Biochemist: The target is triosephosphate isomerase from Thermoprotei, with this sequence: MRIPVLVINFKTYRTSYGQSGLSIAKSAEKVALETGLNIVIAPPLLETSFIVKNVGIDVYAQHAEPLYYGAYTGHTPIEALRDIGVRGVIVNHSENQIDLKSIIRISEIARSMGLGVIACSDSTGLAEIIAKHAMPDAIALEPPELIGSGIAVSKARPEIIIEGVKAVKQVSKHMLQNTERVSRDIAVLAGAGISSREDVARAIELGAEGVLVASAIMLSKSPESVIMDFAQSMLKAWDERRGSGVKRA

The starting design is a 66-residue minibinder: MEEVLEQLRLNGIPLTEEDEKKIRKFLRNTPPVFLKNMTDEEIGMGVADYFFPDSEFGKRFKDLVR

Predicted complex (target, then binder):
Amino acid sequence: MRIPVLVINFKTYRTSYGQSGLSIAKSAEKVALETGLNIVIAPPLLETSFIVKNVGIDVYAQHAEPLYYGAYTGHTPIEALRDIGVRGVIVNHSENQIDLKSIIRISEIARSMGLGVIACSDSTGLAEIIAKHAMPDAIALEPPELIGSGIAVSKARPEIIIEGVKAVKQVSKHMLQNTERVSRDIAVLAGAGISSREDVARAIELGAEGVLVASAIMLSKSPESVIMDFAQSMLKAWDERRGSGVKRA
Amino acid sequence: MEEVLEQLRLNGIPLTEEDEKKIRKFLRNTPPVFLKNMTDEEIGMGVADYFFPDSEFGKRFKDLVR
Repeated sequence: MRIPVLVINFKTYRTSYGQSGLSIAKSAEKVALETGLNIVIAPPLLETSFIVKNVGIDVYAQHAEPLYYGAYTGHTPIEALRDIGVRGVIVNHSENQIDLKSIIRISEIARSMGLGVIACSDSTGLAEIIAKHAMPDAIALEPPELIGSGIAVSKARPEIIIEGVKAVKQVSKHMLQNTERVSRDIAVLAGAGISSREDVARAIELGAEGVLVASAIMLSKSPESVIMDFAQSMLKAWDERRGSGVKRA
Repeated sequence: MEEVLEQLRLNGIPLTEEDEKKIRKFLRNTPPVFLKNMTDEEIGMGVADYFFPDSEFGKRFKDLVR
């Protein structure tokens, strides 16, 4: 996954559908082109085939099931997501949590098809387990007490970002040292309560490699302006972090 | 929860009072759906993999989830 990244989770608001959803997707594409930031959108499943045909930026499905094509009435095979042009999947979001075996199996299937995986986690311990066994492209940290609160994790609980980044990166380093399996570089995203450019900058300063945002964009009166504001804040904070002389190893 | 701790003991994990406290807190804070489709022994393997990664019981977890 290219970092830094802004992930826009559309969820299932009225604005996530139809012309409004398309307009926000087009705004995300415009901001990505103008700024060079990697912007990923996750429209609701019902809208995904429509949106993916109308934008050039990466579209992720909001969930996935560990299924290939077959006799699965009412379900969505990962192969079908790939075939419509989806570039990845979100799994284990706090609003749609699944079991560990499913997270691992979805991640294996998606990887075999060249699809990215963002796995959500509500704790550092679960993030370490997911990192070790599923090896997703990104883990989004979503402490449940902050979801929907309007209070950013980067402000209220900065230690969660710091500890989560350290823990996930240490899992990758430990596996390399022990040569048990090929490790992955797993991006760590801040996924709760991000509502301002300051929240975004703070998350990056604390060690996150992106953010996952929903209502601050989807319910804004001016979504394009908010996306631009967040993108510029992220890029500035990212450049300052890299230019500070902080050791990369 | 008591069943998972018993699986750890039966499989050679020497649990201190501090270990039991940490494991209880971890399991209490784990969403139940995360552990779905796992027996108490399988959950025990996962706990051992996380808290006692050098244990033989914990190493069995890799085979279970692959």

How does it sit on the target?

Structural biologist: The structures, and every verdict on whether binding rises, falls or holds, are computed rather than measured. A binder loop carrying P31, V33 and F34 lies against the target's Q97, I98, L100 and L126, with a backbone-to-backbone hydrogen bond joining F34 to L100. The binder's F26 and Y50 rest on the target helix bearing I129, while its fourth helix reaches target residues L100, I104 and H133. Binder E42 and D49 form salt bridges with the target's K101 and K132, respectively.

Biochemist: What happens with D49W and K62E together?

Structural biologist: Predicted binding is weaker. No reliable pose emerges, so the new contacts are unknown. In helix 3, D49 pairs with the target's K132 and hydrogen-bonds to its H133, whereas K62 in helix 4 has no steady partner. Losing that salt bridge is a plausible cause, but the swaps cannot be separated. The starting design stays.

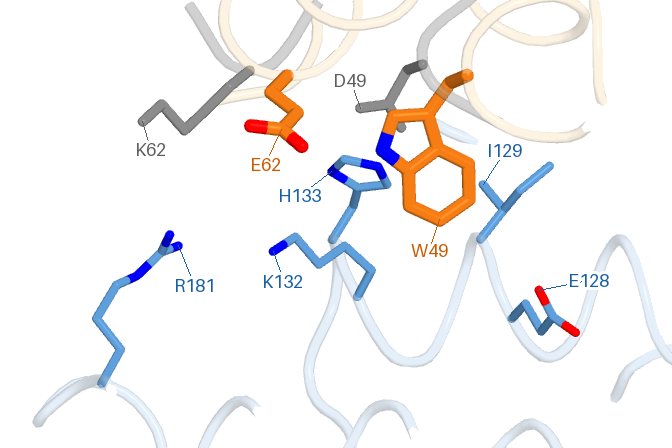
D49W and K62E with target residues including K132 and H133; in the close-ups, old side chains are gray, new ones orange and target residues blue. These views use one predicted model apiece and draw its polar contacts as dashes; the text goes by what most predictions agree on, which may be fewer bonds.

Biochemist: And R66S?

Structural biologist: Computed binding goes up, and this becomes the working design. The binder's terminal arginine sits near the target's R181, so the neutral serine, which makes no steady contact, probably helps by removing repulsion. Nearby, binder V65 gains contact with the target's H133, and binder L64 loosens from K101.

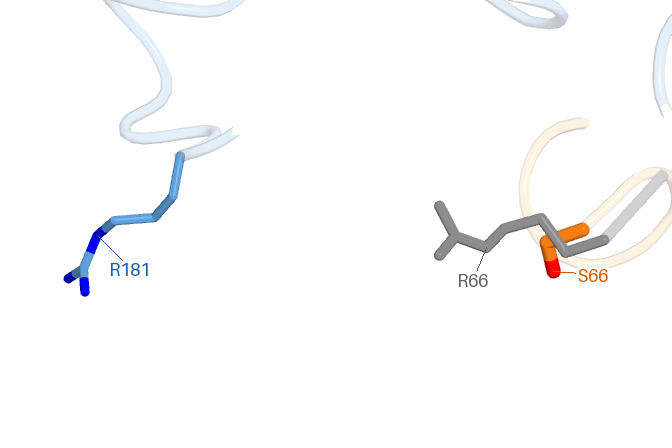
R66S with the target's R181.

Biochemist: What does G46V do?

Structural biologist: Predicted binding is much stronger, so the valine is carried forward. Glycine in helix 3 has no steady target contact, but valine nestles against the target's L100 and I129, apparently filling a hydrophobic gap. The binder's D49 also packs against target K132 and its F61 against I104, although its V65 leaves H133.

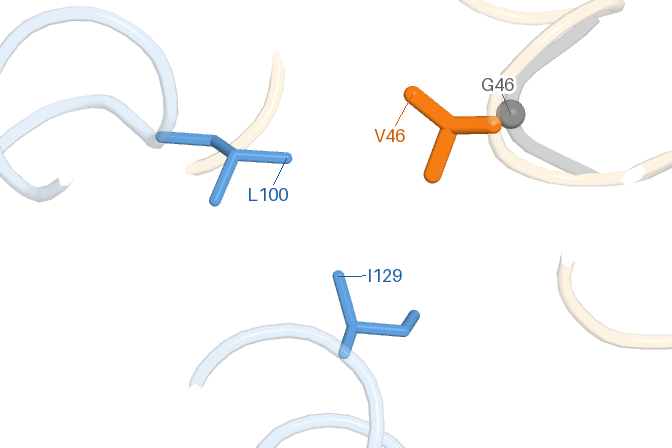
G46V with the target's L100 and I129.

Biochemist: How about L35F with L64V?

Structural biologist: The pair is favored by the calculation, and both join the working design. The contacts do not explain why. Loop position 35 has no steady target partner with either side chain, and position 64 in helix 4 only grazes the target's K101 before and after. Neither swap can be credited alone.

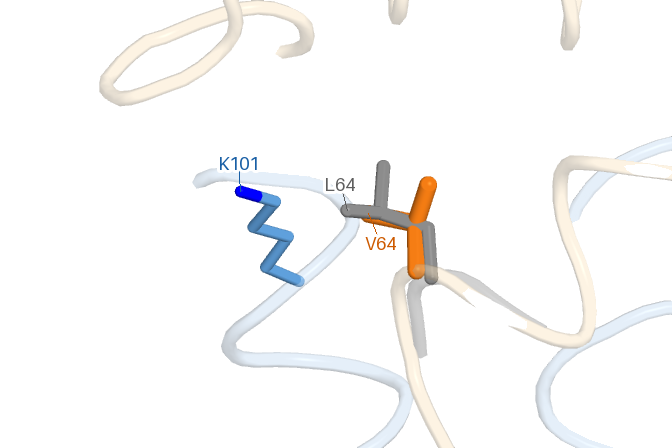
L64V with the target's K101.

Biochemist: What about K36R?

Structural biologist: Predicted binding is essentially unchanged, so the working design keeps lysine. Both side chains are positive, and from this loop position both merely brush the target's D99.

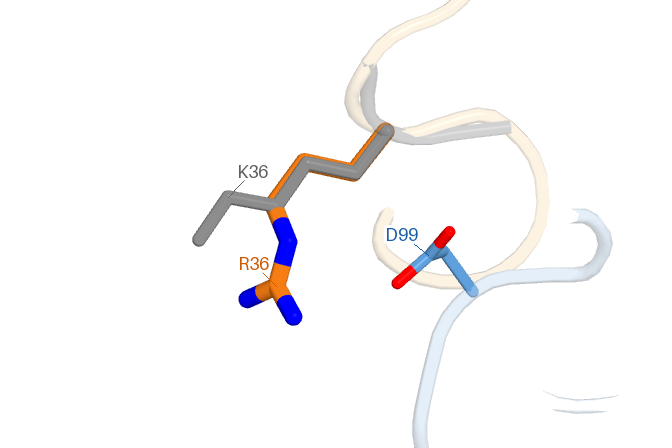
K36R with the target's D99.

Biochemist: How does T30E fare?

Structural biologist: It is predicted to impair binding, and threonine stays. This loop residue rests on the target's L126. Glutamate keeps that contact and adds a hydrogen bond to target S123, but brings a negative charge close to D122. The binder's F26 also loses L126. Repulsion and lost packing seem to outweigh the new bond.

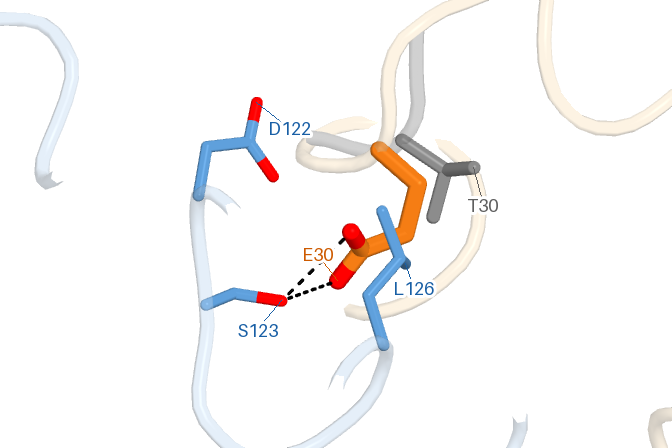
T30E with the target's D122, S123 and L126.

Biochemist: And F61Y?

Structural biologist: Computed binding goes down, so phenylalanine remains. From helix 4, it touches the target's L100, I104 and H133. Tyrosine holds H133 and picks up K132, but abandons both aliphatic residues. Its hydroxyl may be ill suited to that nonpolar surface, pushing the ring toward more polar neighbors.

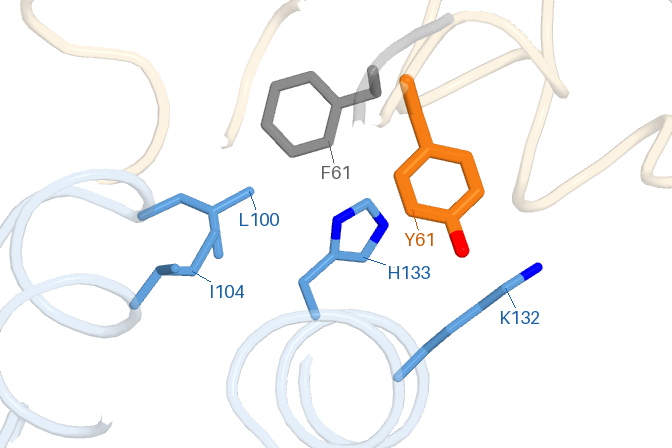
F61Y with the target's L100, I104, K132 and H133.

Biochemist: What comes of F34Q?

Structural biologist: Predicted binding is much weaker, and the swap is dropped. The loop's phenylalanine sits among the target's L100, L126, I129 and I130. Glutamine preserves the backbone bond to L100 and adds hydrogen bonds to target N92 and the I98 backbone, but packs only against L126. The binder's F26 and P31 lose L126 too, with F26 gaining G125. The polar bonds appear to be poor compensation for a buried ring.

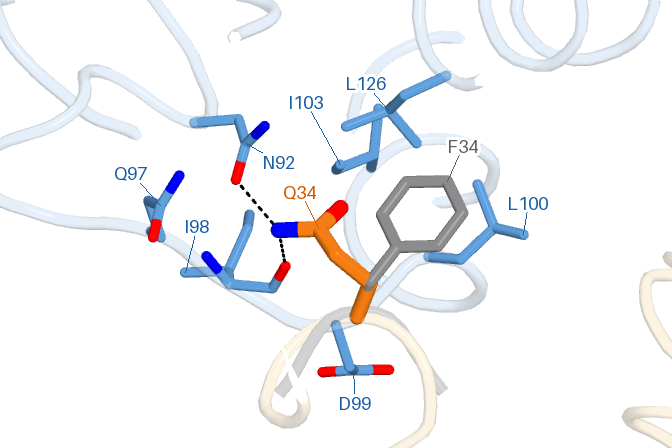
F34Q with target residues including N92, I98, L100 and L126.

Biochemist: And F34R combined with Y50H?

Structural biologist: That variant is strongly disfavored by the calculation, and neither swap is kept. Arginine bonds to the target's N92 and I98 backbone and forms a salt bridge with D122, yet gives up I129 and I130. Binder F26 and P31 also shed contacts. In helix 3, histidine keeps tyrosine's packing on the target's G125, E128 and I129 but loses the hydrogen bond to E128. Either swap could contribute, though the lost hydrophobic contacts echo glutamine's.

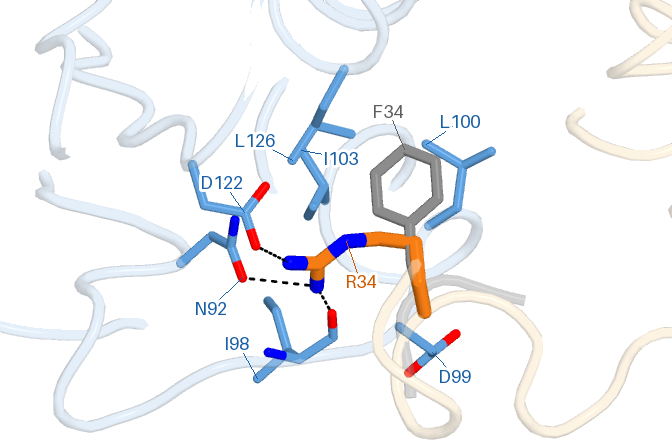
F34R with target residues including N92, I98, D122 and L126.

Biochemist: What about V33I with F34Y?

Structural biologist: Predicted binding is reduced, leaving the working design as it is. Isoleucine touches the target's Q97 and I98 just as valine does. Tyrosine hydrogen-bonds to target N92 and Q97 and reaches I103, but no longer packs against L100, I129 or I130. Binder F26 and P31 lose L126, and P31 also loses Q97. I suspect the hydroxyl draws the ring out of place, although this variant does not isolate it.

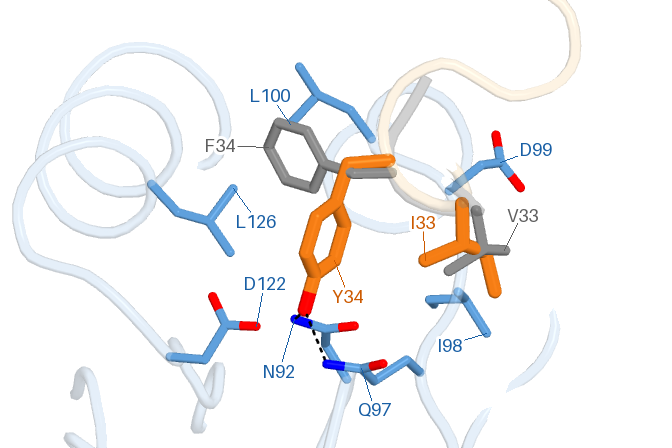
F34Y and V33I with target residues including N92, Q97, I98 and L126.

Biochemist: What does T16S do?

Structural biologist: Computed binding holds about level, and threonine is retained. Neither residue makes steady contact with the target from this loop. The hydrogen bond between binder Y50 and target E128 disappears, which suggests that it contributes little.

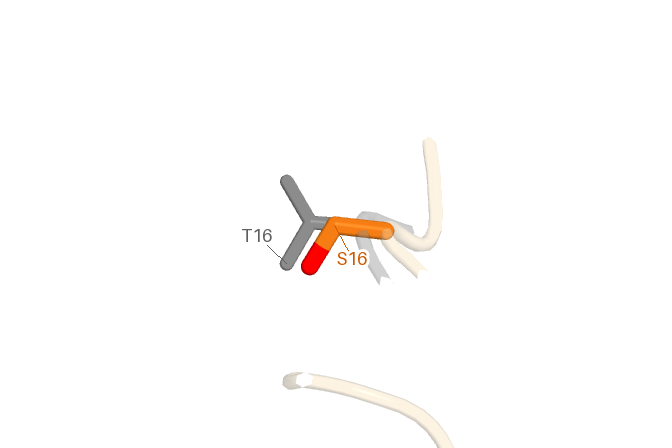
T16S, with no target residue close enough to be drawn.

Biochemist: And F34W?

Structural biologist: The swap is disfavored by the calculation, so phenylalanine stays. Tryptophan keeps the backbone bond and all four hydrophobic partners, and adds the target's I103, while binder P31 loses L126. The contacts offer only a partial explanation: perhaps the larger ring crowds the site and displaces the loop.

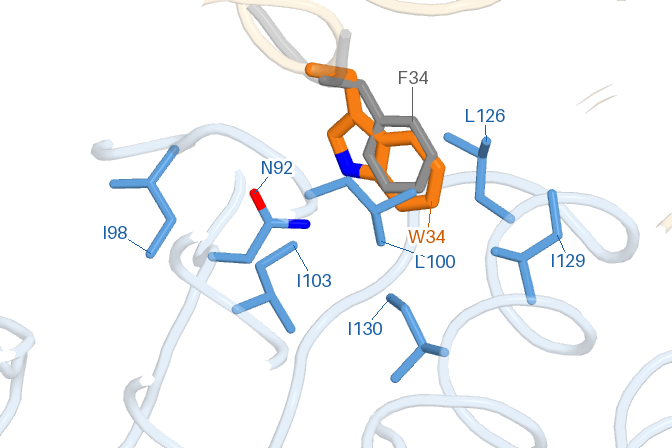
F34W with target residues including L100, I103, L126, I129 and I130.

Biochemist: How do P31Q and E42D fare together?

Structural biologist: Predicted binding is weaker, and both are set aside. The loop proline rests against the target's Q97 and L126, whereas glutamine only skims Q97 and D122. In helix 3, aspartate is one carbon shorter than glutamate and loses the salt bridge to target K101, presumably for lack of reach. Either loss could matter.

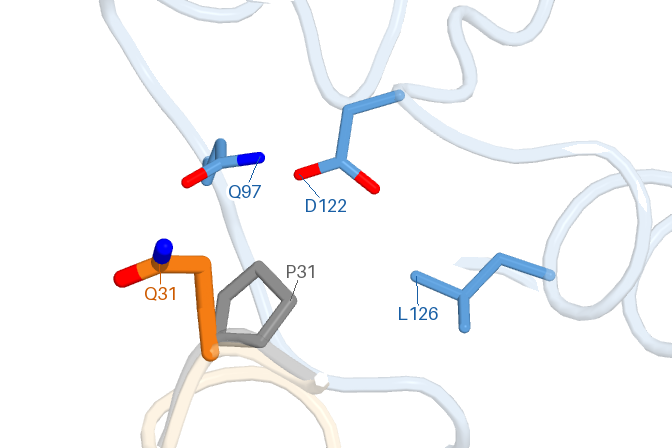
P31Q with the target's Q97, D122 and L126.

Biochemist: What about P31Y with F34M?

Structural biologist: Computed binding goes down sharply, so the working design stands. Tyrosine gives up proline's packing and hardly meets the target's Q97 and D122. Methionine keeps target L100, L126 and I129 but misses I130, and binder F26 loses L126. Replacing two rigid residues may loosen the loop's fit, though their shares are unknown.

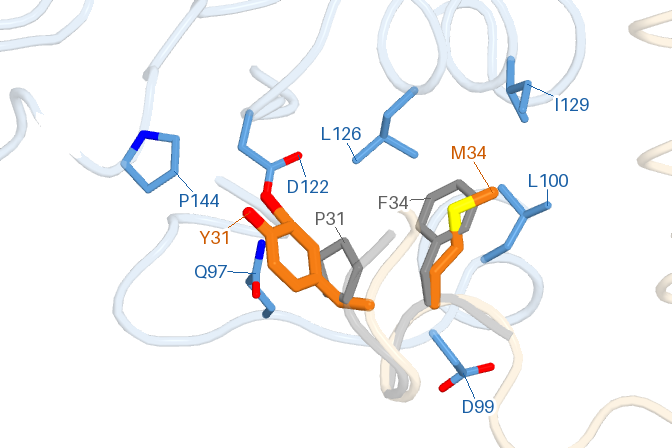
F34M and P31Y with target residues including Q97, L100, D122, L126 and I129.

Biochemist: And E42D with V46W?

Structural biologist: They are predicted to impair binding severely, and neither is adopted. The calculation finds no dependable pose. Tryptophan may be too bulky for valine's space against the target's L100 and I129, but aspartate could also forfeit the salt bridge to K101, so size is only a likely explanation.

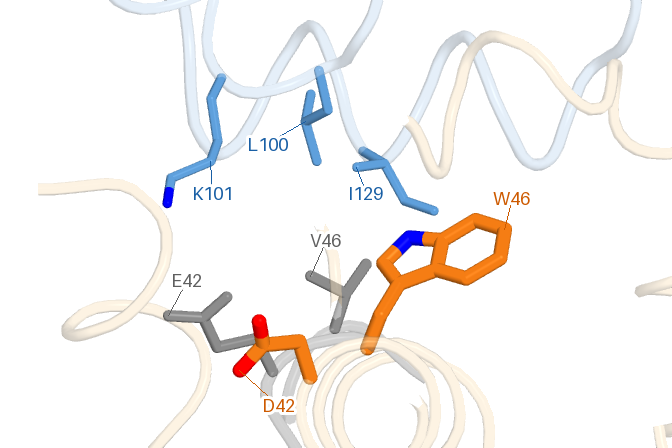
V46W and E42D with the target's L100, K101 and I129.

Biochemist: What happens with F34H?

Structural biologist: Predicted binding is greatly reduced, and phenylalanine is kept. Histidine hydrogen-bonds to the target's D122 and I98 backbone and lies against Q97 and L126. The backbone bond to L100 survives, but packing with L100, I129 and I130 goes, and binder F26 and P31 again leave L126. A small, polar ring seems unable to fill this hydrophobic site.

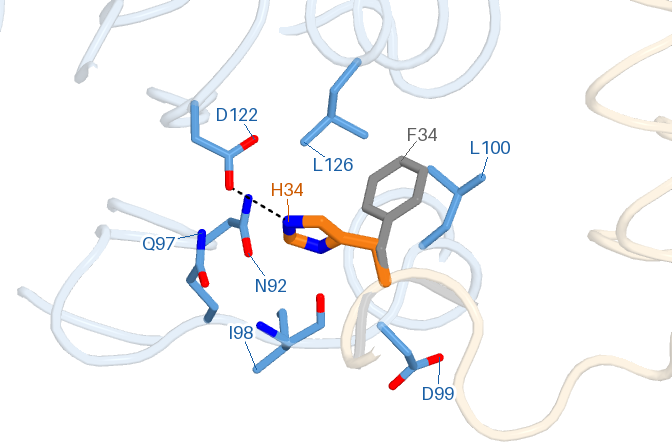
F34H with target residues including Q97, I98, L100, D122 and L126.

Biochemist: And D49S with F61N?

Structural biologist: The calculation disfavors this variant heavily, and it is discarded. Serine still bonds to the target's H133, and its backbone bonds to K132, but the salt bridge is gone. Asparagine touches only H133, losing target L100 and I104, and binder Y50 loses its bond to E128. Both the missing charge and the missing ring could contribute.

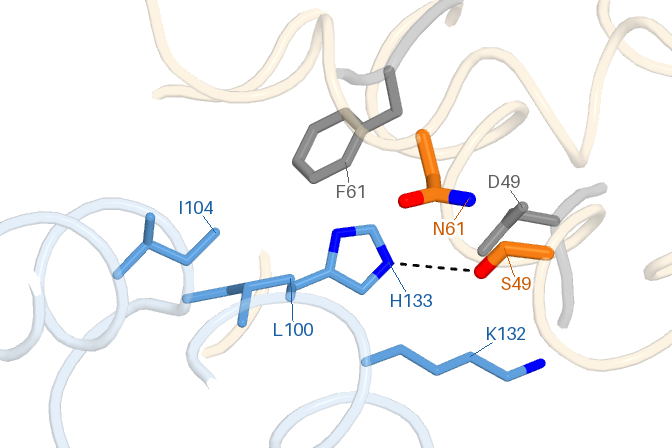
D49S and F61N with the target's L100, I104, K132 and H133.

Biochemist: Which design comes out best overall?

Structural biologist: The one carrying L35F, G46V, L64V and R66S. Its predicted binding is much stronger than the starting design's, and its interface is modelled with confidence. Its sequence is: MEEVLEQLRLNGIPLTEEDEKKIRKFLRNTPPVFFKNMTDEEIGMVVADYFFPDSEFGKRFKDVVS

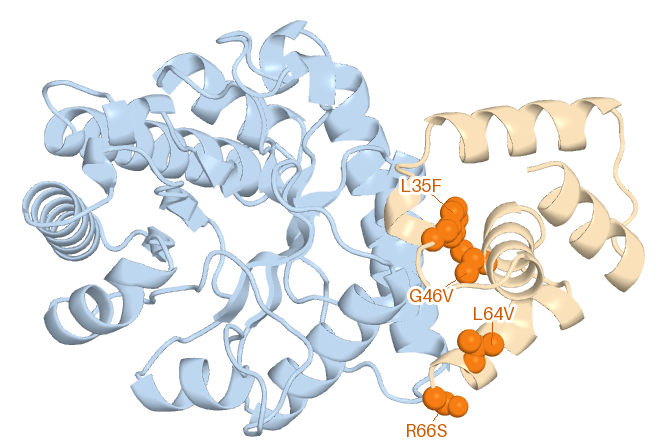
The whole final complex, with the target pale blue, the binder pale orange and side chains that differ from the start as orange spheres.

Biochemist: So what does this target want from a binder?

Structural biologist: The predictions favor close-fitting nonpolar side chains over its L100, I104, L126, I129 and I130. On the binder, that means phenylalanine at 34, a compact valine at 46, and phenylalanine rather than tyrosine at 61. The binder's F26, T30, P31, V33 and Y50 complete the packing. At the edge, the predictions favor keeping binder E42 and D49 opposite the target's K101 and K132, though that evidence comes only from paired swaps.

They disfavor polar or larger replacements at binder position 34, even those that add contacts, and probably great bulk at 46. They also argue against like charges, whether an acid near the target's D122 or an arginine near its R181.